# Tuning a Helical Minibinder Against a Bacterial Transcriptional Regulator

The starting design is a 75-residue minibinder that lays its second and third helices against a bacterial transcriptional regulator, possibly a single domain of it. Structures and binding effects here, however plausible, are computed rather than measured.

Target sequence: MPQICYFYGITIYIQFLDHNPPHIHAVYQSFKAQYSISDAKLLRGKMPNKADQLICEWIKIRKSELTADWDLAKAGKPVYPVSPLE

Starting design: SIRKLLKRQFRLLAKEAPEMYPYIKEAMEMAEEMDDDEIEDQAYGVYENVVEMGMSENFIAEIKELYEEIVAENQ

Predicted complex (target, then binder):
């Protein structure tokens, strides 16, 4: 199951066998973007400013869980849900 | 279509590494919802991972060729 979190209308997922560097995918309304797990920064795509801020804040808080899920997905194993931003 | 080429990468991988099949099946289902740029990115990811896993030269070459075809068609 690739979706790992949902908060404030934002869907987060980690893709199986994805390319480096470690990243998550975020979808909000019609916007899609990829964010670095290590830097909590937008790598590709577009995101409205408020959603971008929420995503970056969430990544910083959940970095260890996201890194663990990335390693699982890279190894072709199931990933686990991560707690949403409050 | 380039989606078919990505699915072929996944089928080859499932044959080469049968233990990964349940996770590959989920990835193939996700591929139905990918746009062309996402398909290209995923195809590169498959190539990168088979190299890192140390799979055979012939298998890596097969996976790489499919990625290159996807890139050419996504122009």
């Amino acid at each position: 199951m690739p979706q790992i979190c949902y908060f404030y209308g934002i869907t987060i997922y980690i893709q199986f066998l994805d390319h480096n560097p470690p990243h998550i995918h975020a979808v909000y309304q019609s916007f899609k973007a990829q964010y670095s797990i290590s830097d909590a920064k937008l790598l590709r795509g577009k995101m409205p400013n408020k959603a971008d801020q929420l995503i970056c804040e969430w990544i910083k808080i959940r970095k260890s869980e996201l890194t663990a899920d990335w390693d699982l997905a890279k190894a072709g194993k199931p990933v686990y849900p991560v707690s949403p931003l409050e | 279509s380039i989606r078919k080429l990505l699915k072929r990468q996944f089928r080859l991988l499932a044959k080469e590494a049968p233990e990964m099949y349940p996770y590959i099946k989920e990835a193939m289902e996700m591929a139905e919802e990918m746009d062309d740029d996402e398909i290209e990115d995923q195809a590169y990811g498959v190539y990168e991972n088979v190299v890192e896993m140390g799979m055979s030269e012939n298998f890596i070459a097969e996976i790489k060729e499919l990625y290159e075809e996807i890139v050419a068609e996504n122009q």

Helix 2 covers the target's F16, L17 and N-terminus. Helix 3 runs along the target loop from Q15 to N20, forming salt bridges with target K32, R44 and K74. Each trial mutates the working design, the best binder so far.

## Trial 1: Y23L and D37W

Binder Y23 rests against target F16 and P78, while D37 has no stable partner. Y23L with D37W is predicted to help binding, and both enter the working design.

L23 keeps F16 and meets G76, and W37 lies across target K32, Q34 and R44. The indole plausibly buries their aliphatic portions, though either mutation could supply the gain.

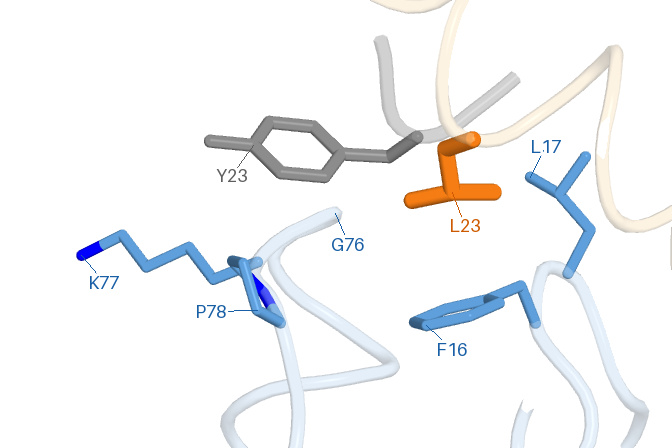
Y23L near F16, G76 and P78, with the old side chain gray, the new one orange and target residues blue. Here and below, any dashes link polar atoms that lie close in one sampled model; only those that persist from model to model count as bonds in the text.

## Trial 2: A27V and E38P

Binder A27 now only grazes target Q15, and E38 forms a salt bridge with K32. For the A27V/E38P variant, predicted affinity declines sharply.

No reliable complex emerges. Proline may disrupt helix 3, though valine could also contribute.

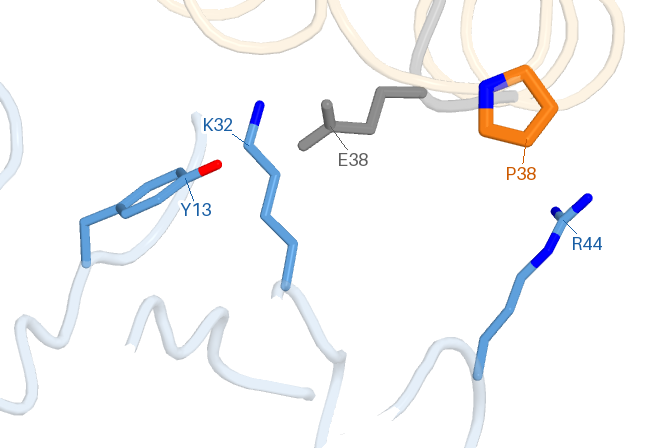
E38P laid onto the earlier pose, near target Y13, K32 and R44.

## Trial 3: V46A and N49G

Binder V46 brushes target L17, while N49 contacts L17 and hydrogen-bonds to the D18 backbone. With V46A and N49G introduced, modelled affinity falls.

A46 gains a backbone hydrogen bond with L17, but G49 loses the bond to D18. That loss, or glycine's flexibility, may be the cost.

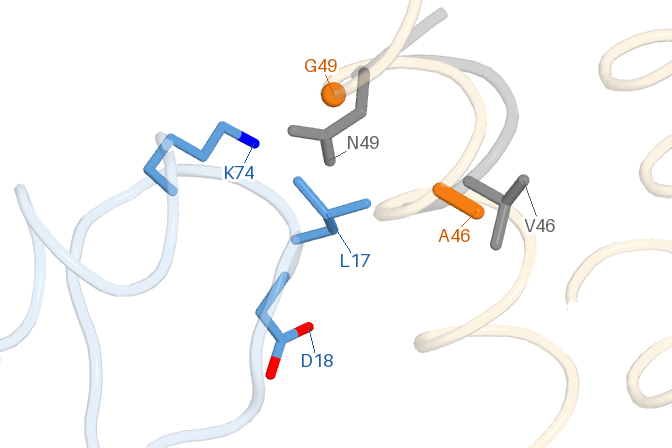
N49G and V46A near target L17, D18 and K74.

## Trial 4: W37G and G45N

Binder W37 covers target K32, Q34 and R44, and G45 skims L17, D18 and H19. With W37G and G45N included, the binder is expected to fall far behind the working design.

Its placement becomes uncertain. Losing the indole is a likely cause, but asparagine's share is unknown.

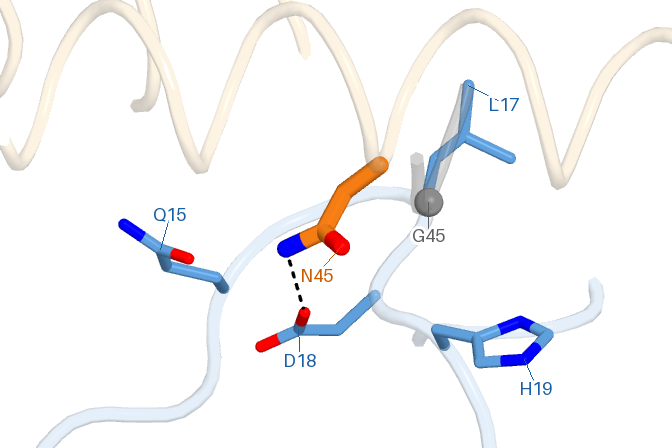
G45N near target Q15, L17, D18 and H19.

## Trial 5: D41I and N49D

Binder D41 hydrogen-bonds to target H19 and Q34 and pairs with R44, despite the like-charged D18 nearby. N49 bonds to the D18 backbone. D41I with N49D is predicted to hurt binding badly.

The docking is unreliable. Isoleucine cannot maintain the polar network, and aspartate lacks asparagine's donor group, so either may be responsible.

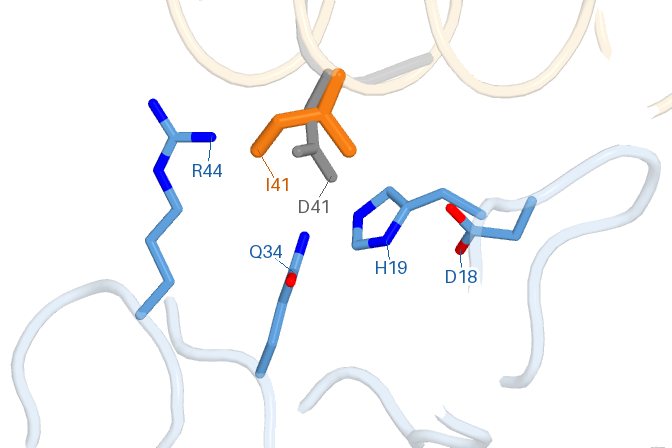
D41I laid onto the earlier pose, near target D18, H19, Q34 and R44.

## Trial 6: E26K and E38Q

Binder E26 touches target M1 and P2, bonding to the M1 backbone, and E38 pairs with K32. For E26K/E38Q, computed affinity holds steady, and neither is kept.

K26 shifts to F16, while Q38 touches K32 without a salt bridge. Neither acidic side chain appears essential.

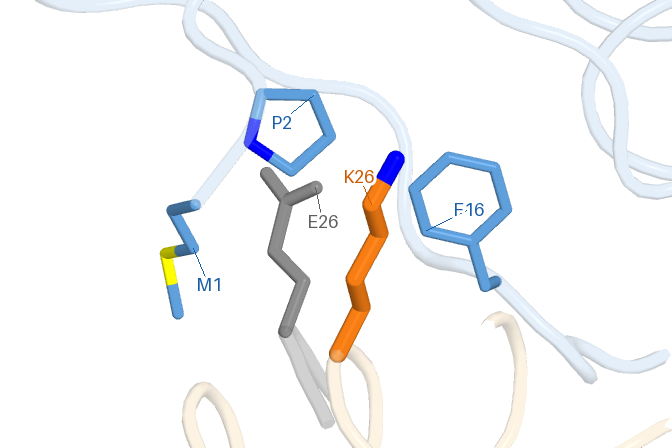
E26K near target M1, P2 and F16.

## Trial 7: E26F and Y44L

Binder E26 meets the target's N-terminus, and Y44 leans on target H19. With E26F and Y44L introduced, predicted affinity changes little, so the working design stands.

F26 touches P2 and L44 retains H19, suggesting that this histidine does not require an aromatic partner.

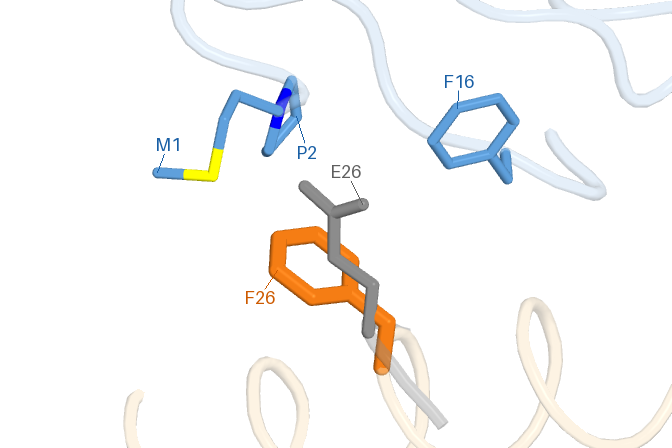
E26F near target M1, P2 and F16.

## Trial 8: G45M

Binder G45 lies lightly against target L17, D18 and H19. Carrying G45M, the binder is expected to trail the working design by a wide margin.

No dependable pose results. In this sequence context, the added bulk may be hard to accommodate.

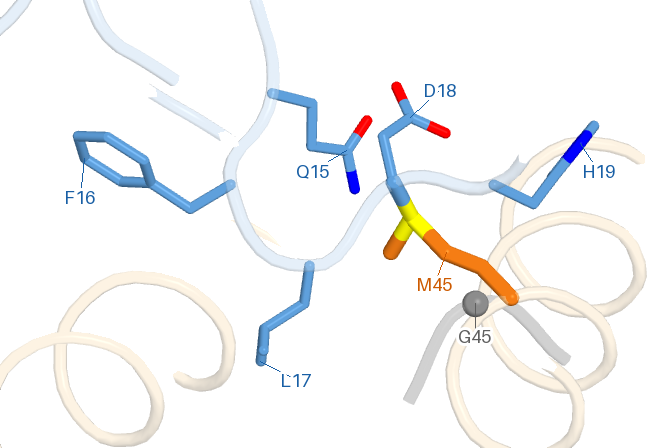
G45M beside the target loop from Q15 to H19.

## Trial 9: E38D

Binder E38 lies along target K32 and pairs with its charge. E38D is predicted neither to help nor to hurt binding and is not retained.

The shorter aspartate keeps the salt bridge but loses the packing, which seems dispensable.

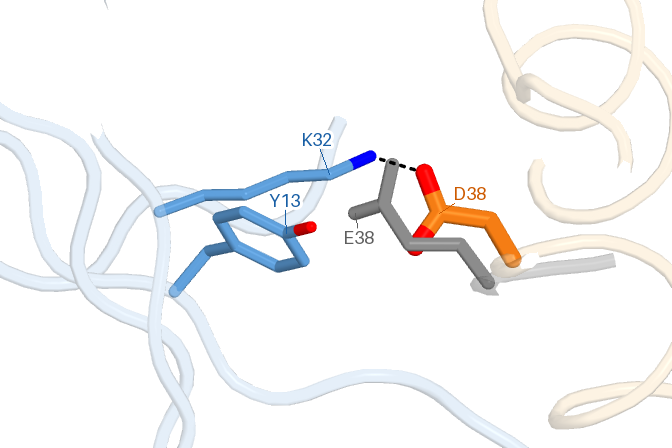
E38D near target Y13 and K32.

## Trial 10: M34L and D41N

Binder M34, in a loop, grazes target Q15, while D41 engages H19, Q34 and R44. For M34L/D41N, modelled affinity declines.

The binding geometry is unresolved. Asparagine preserves shape but removes charge, possibly costing the salt bridge, though M34L is not excluded.

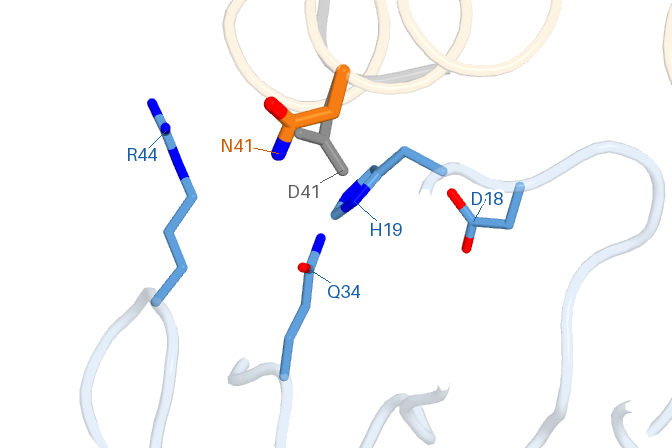
D41N near target D18, H19, Q34 and R44.

## Trial 11: N49Y

Binder N49 touches target L17 and the D18 backbone. With N49Y introduced, predicted affinity falls.

The variant has no trustworthy placement. This lone mutation suggests that a bulky ring substitutes poorly for a compact amide bonding to the loop.

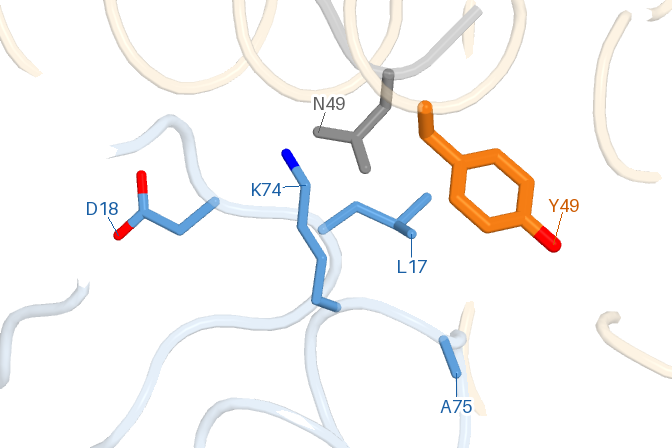
N49Y near target L17, D18, K74 and A75.

## Trial 12: A27N

Binder A27 makes only glancing contact with target Q15. With A27N included, the binder is expected to outbind the working design, and the mutation is carried forward.

N27 rests against F16 and hydrogen-bonds to its backbone. The amide probably reaches a polar group that alanine cannot satisfy.

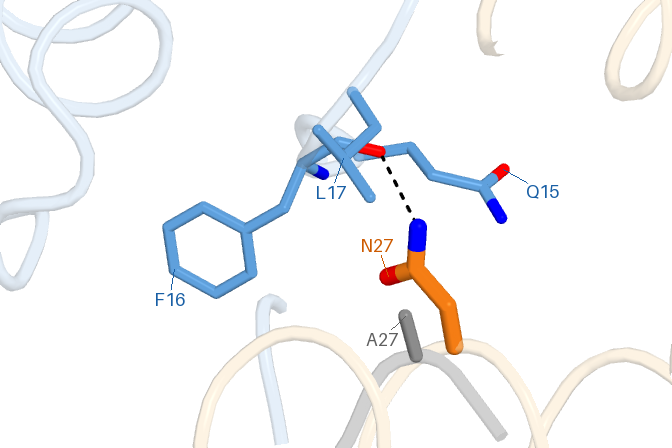
A27N near target Q15, F16 and L17.

## Trial 13: I24L and Y44R

Binder I24 brushes target L17, and Y44 contacts H19. I24L with Y44R is predicted to hurt binding severely.

L24 remains marginal and the new arginine hydrogen-bonds to H19, but binder F10 and L13 leave L17, and N27 loses its packing against F16. These nonpolar losses may outweigh the added bond.

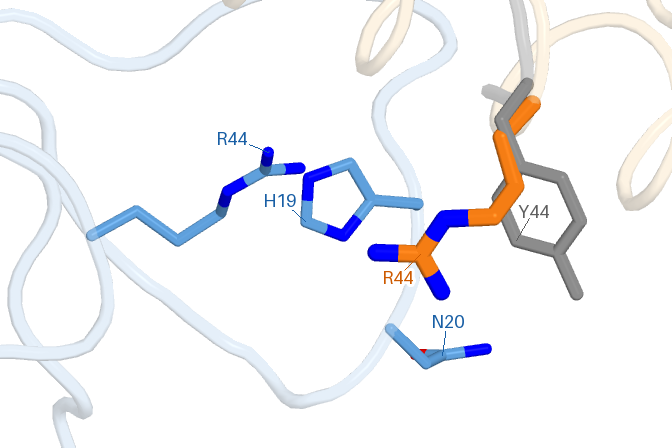
Binder Y44R near target H19, N20 and R44.

## Trial 14: D41N and E52Q

Binder D41 pairs with target R44, while E52 pairs with K74 and hydrogen-bonds to N20. For D41N/E52Q, computed affinity declines steeply.

No convincing complex forms. Neutralizing both carboxylates presumably weakens helix 3's attachment, with each mutation's share unknown.

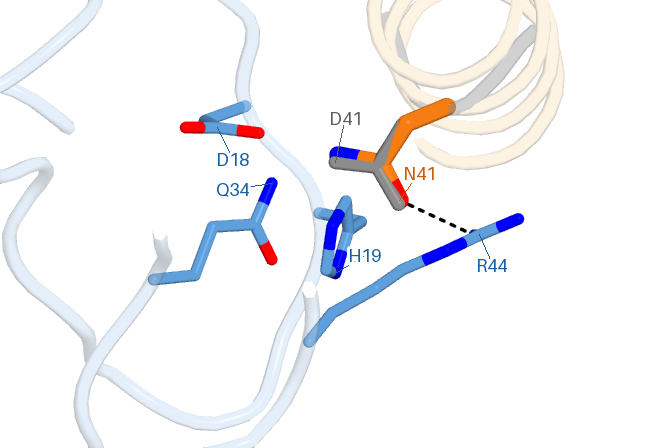
D41N among target D18, H19, Q34 and R44.

## Trial 15: L23G

Binder L23 sits against target F16 and G76. With L23G introduced, modelled affinity falls.

Glycine scarcely reaches F16, suggesting that this patch needs nonpolar bulk. It may also loosen helix 2.

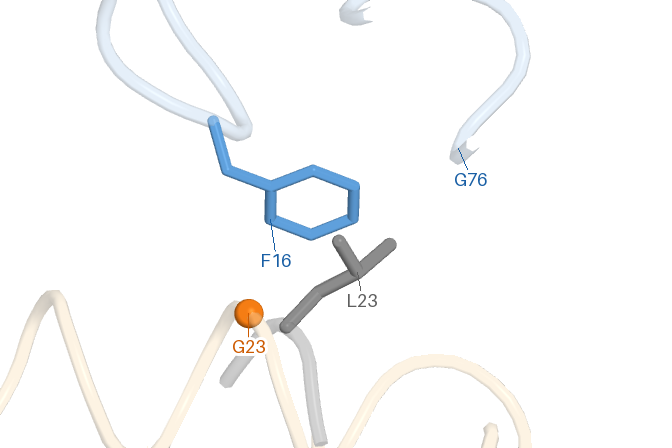
L23G near target F16 and G76.

## Trial 16: D41L and E48D

Binder D41 links target H19, Q34 and R44, while E48 touches H19 and bonds to the N20 backbone. Carrying D41L and E48D, the binder is expected to underperform the working design greatly.

Its position is uncertain. Leucine cannot make aspartate's polar bonds, and the shorter D48 may fall short of N20.

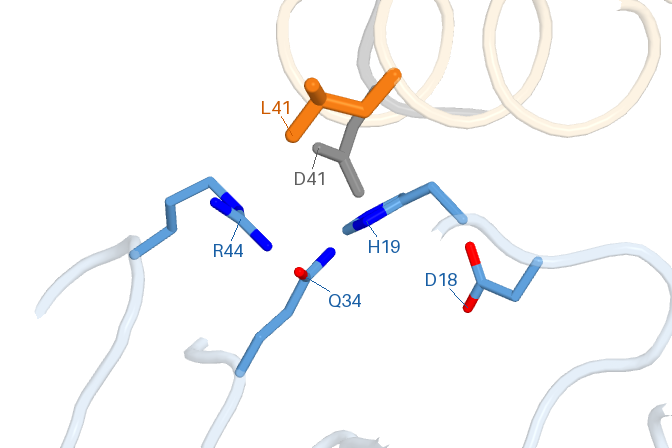
D41L near target D18, H19, Q34 and R44.

## Trial 17: G45M

Binder G45 still skims target L17, D18 and H19, now in a design containing N27. G45M is predicted to hurt binding.

M45 settles against L17 and D18, but binder F10 and L13 lose L17, and N27 loses its bond to F16. The rearrangement may cost more than methionine adds.

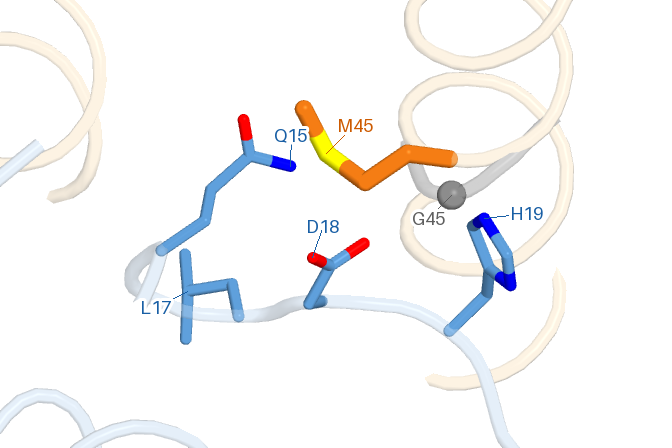
G45M near target Q15, L17, D18 and H19.

## Trial 18: N49L and E52T

Binder N49 bonds to the backbone of target L17 and D18, and E52 engages N20 and K74. For N49L/E52T, predicted affinity declines sharply.

L49 keeps only nonpolar contact with L17, and T52 has no steady partner. The lost polar bonds are a likely explanation.

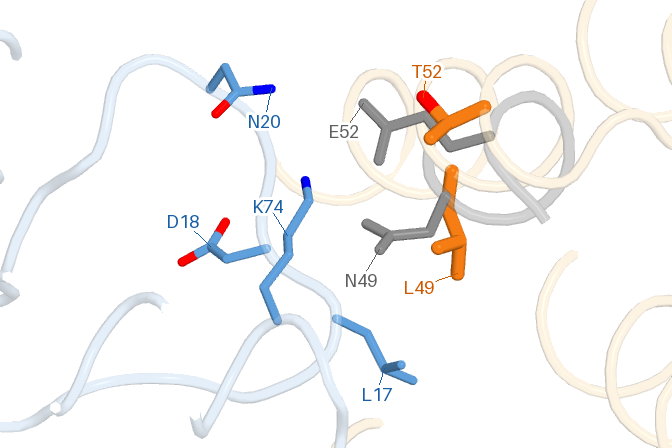
N49L and E52T near target L17, D18, N20 and K74.

## Trial 19: P22E and G45M

Binder P22, in helix 2, has no persistent target contact, and G45 skims L17, D18 and H19. With P22E and G45M introduced, modelled affinity rises greatly, and both are kept.

E22 has no steady partner either, and M45 touches the loop only lightly. Binder L23 gains L17, W37 gains A33, and N27 trades the F16 backbone for that of M1.

Only P22E separates this variant from trial 17, and the contacts do not explain the reversal. Removing proline may let helix 2 settle differently, but P22E is never tested without M45.

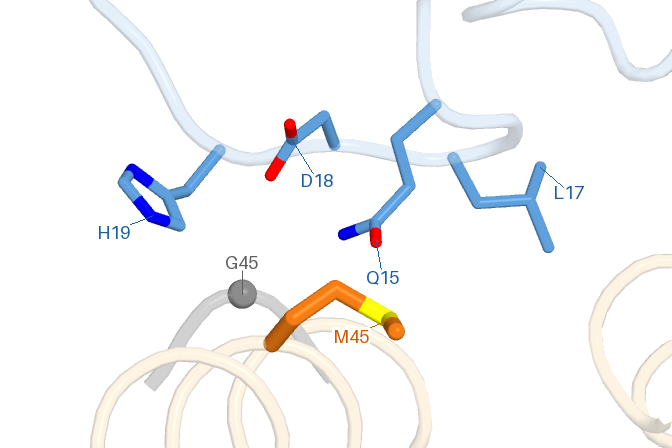
G45M beside target Q15, L17, D18 and H19.

## The final design

The best design overall comes from trial 19 and carries P22E, Y23L, A27N, D37W and G45M. It has a confidently modelled interface and is predicted to bind far better than the start.

Final design: SIRKLLKRQFRLLAKEAPEMYELIKENMEMAEEMDDWEIEDQAYMVYENVVEMGMSENFIAEIKELYEEIVAENQ

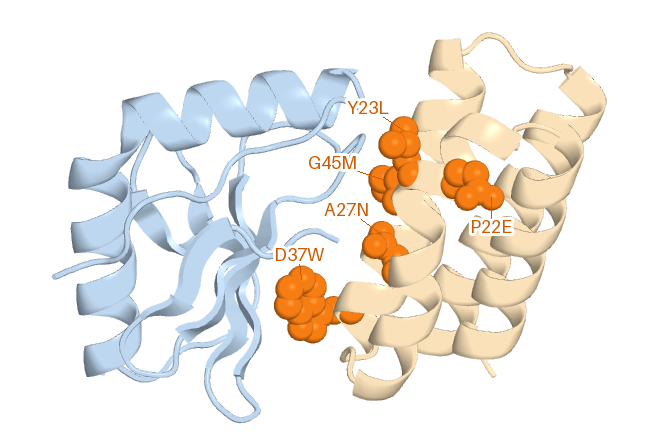
The final complex, with the target pale blue, the binder pale orange and side chains that differ from the start as orange spheres.

## What the target wants

The predictions favor a nonpolar side chain such as leucine at binder position 23, covering target F16 and L17, and tryptophan at 37, across target K32, Q34 and R44. They favor asparagine at 27 and 49, where compact amides reach the target backbone.

Aspartate at 41, engaging target H19, Q34 and R44, appears worth preserving, as does glutamate at 52, although the final model no longer shows its salt bridge. Every replacement at these positions fares worse, but always alongside another mutation. Positions 26 and 38 seem more forgiving.

The predictions disfavor glycine at 23, tyrosine at 49 and, less certainly, glycine at 37, proline at 38 and arginine at 44. Methionine at 45 is favored only together with glutamate at 22.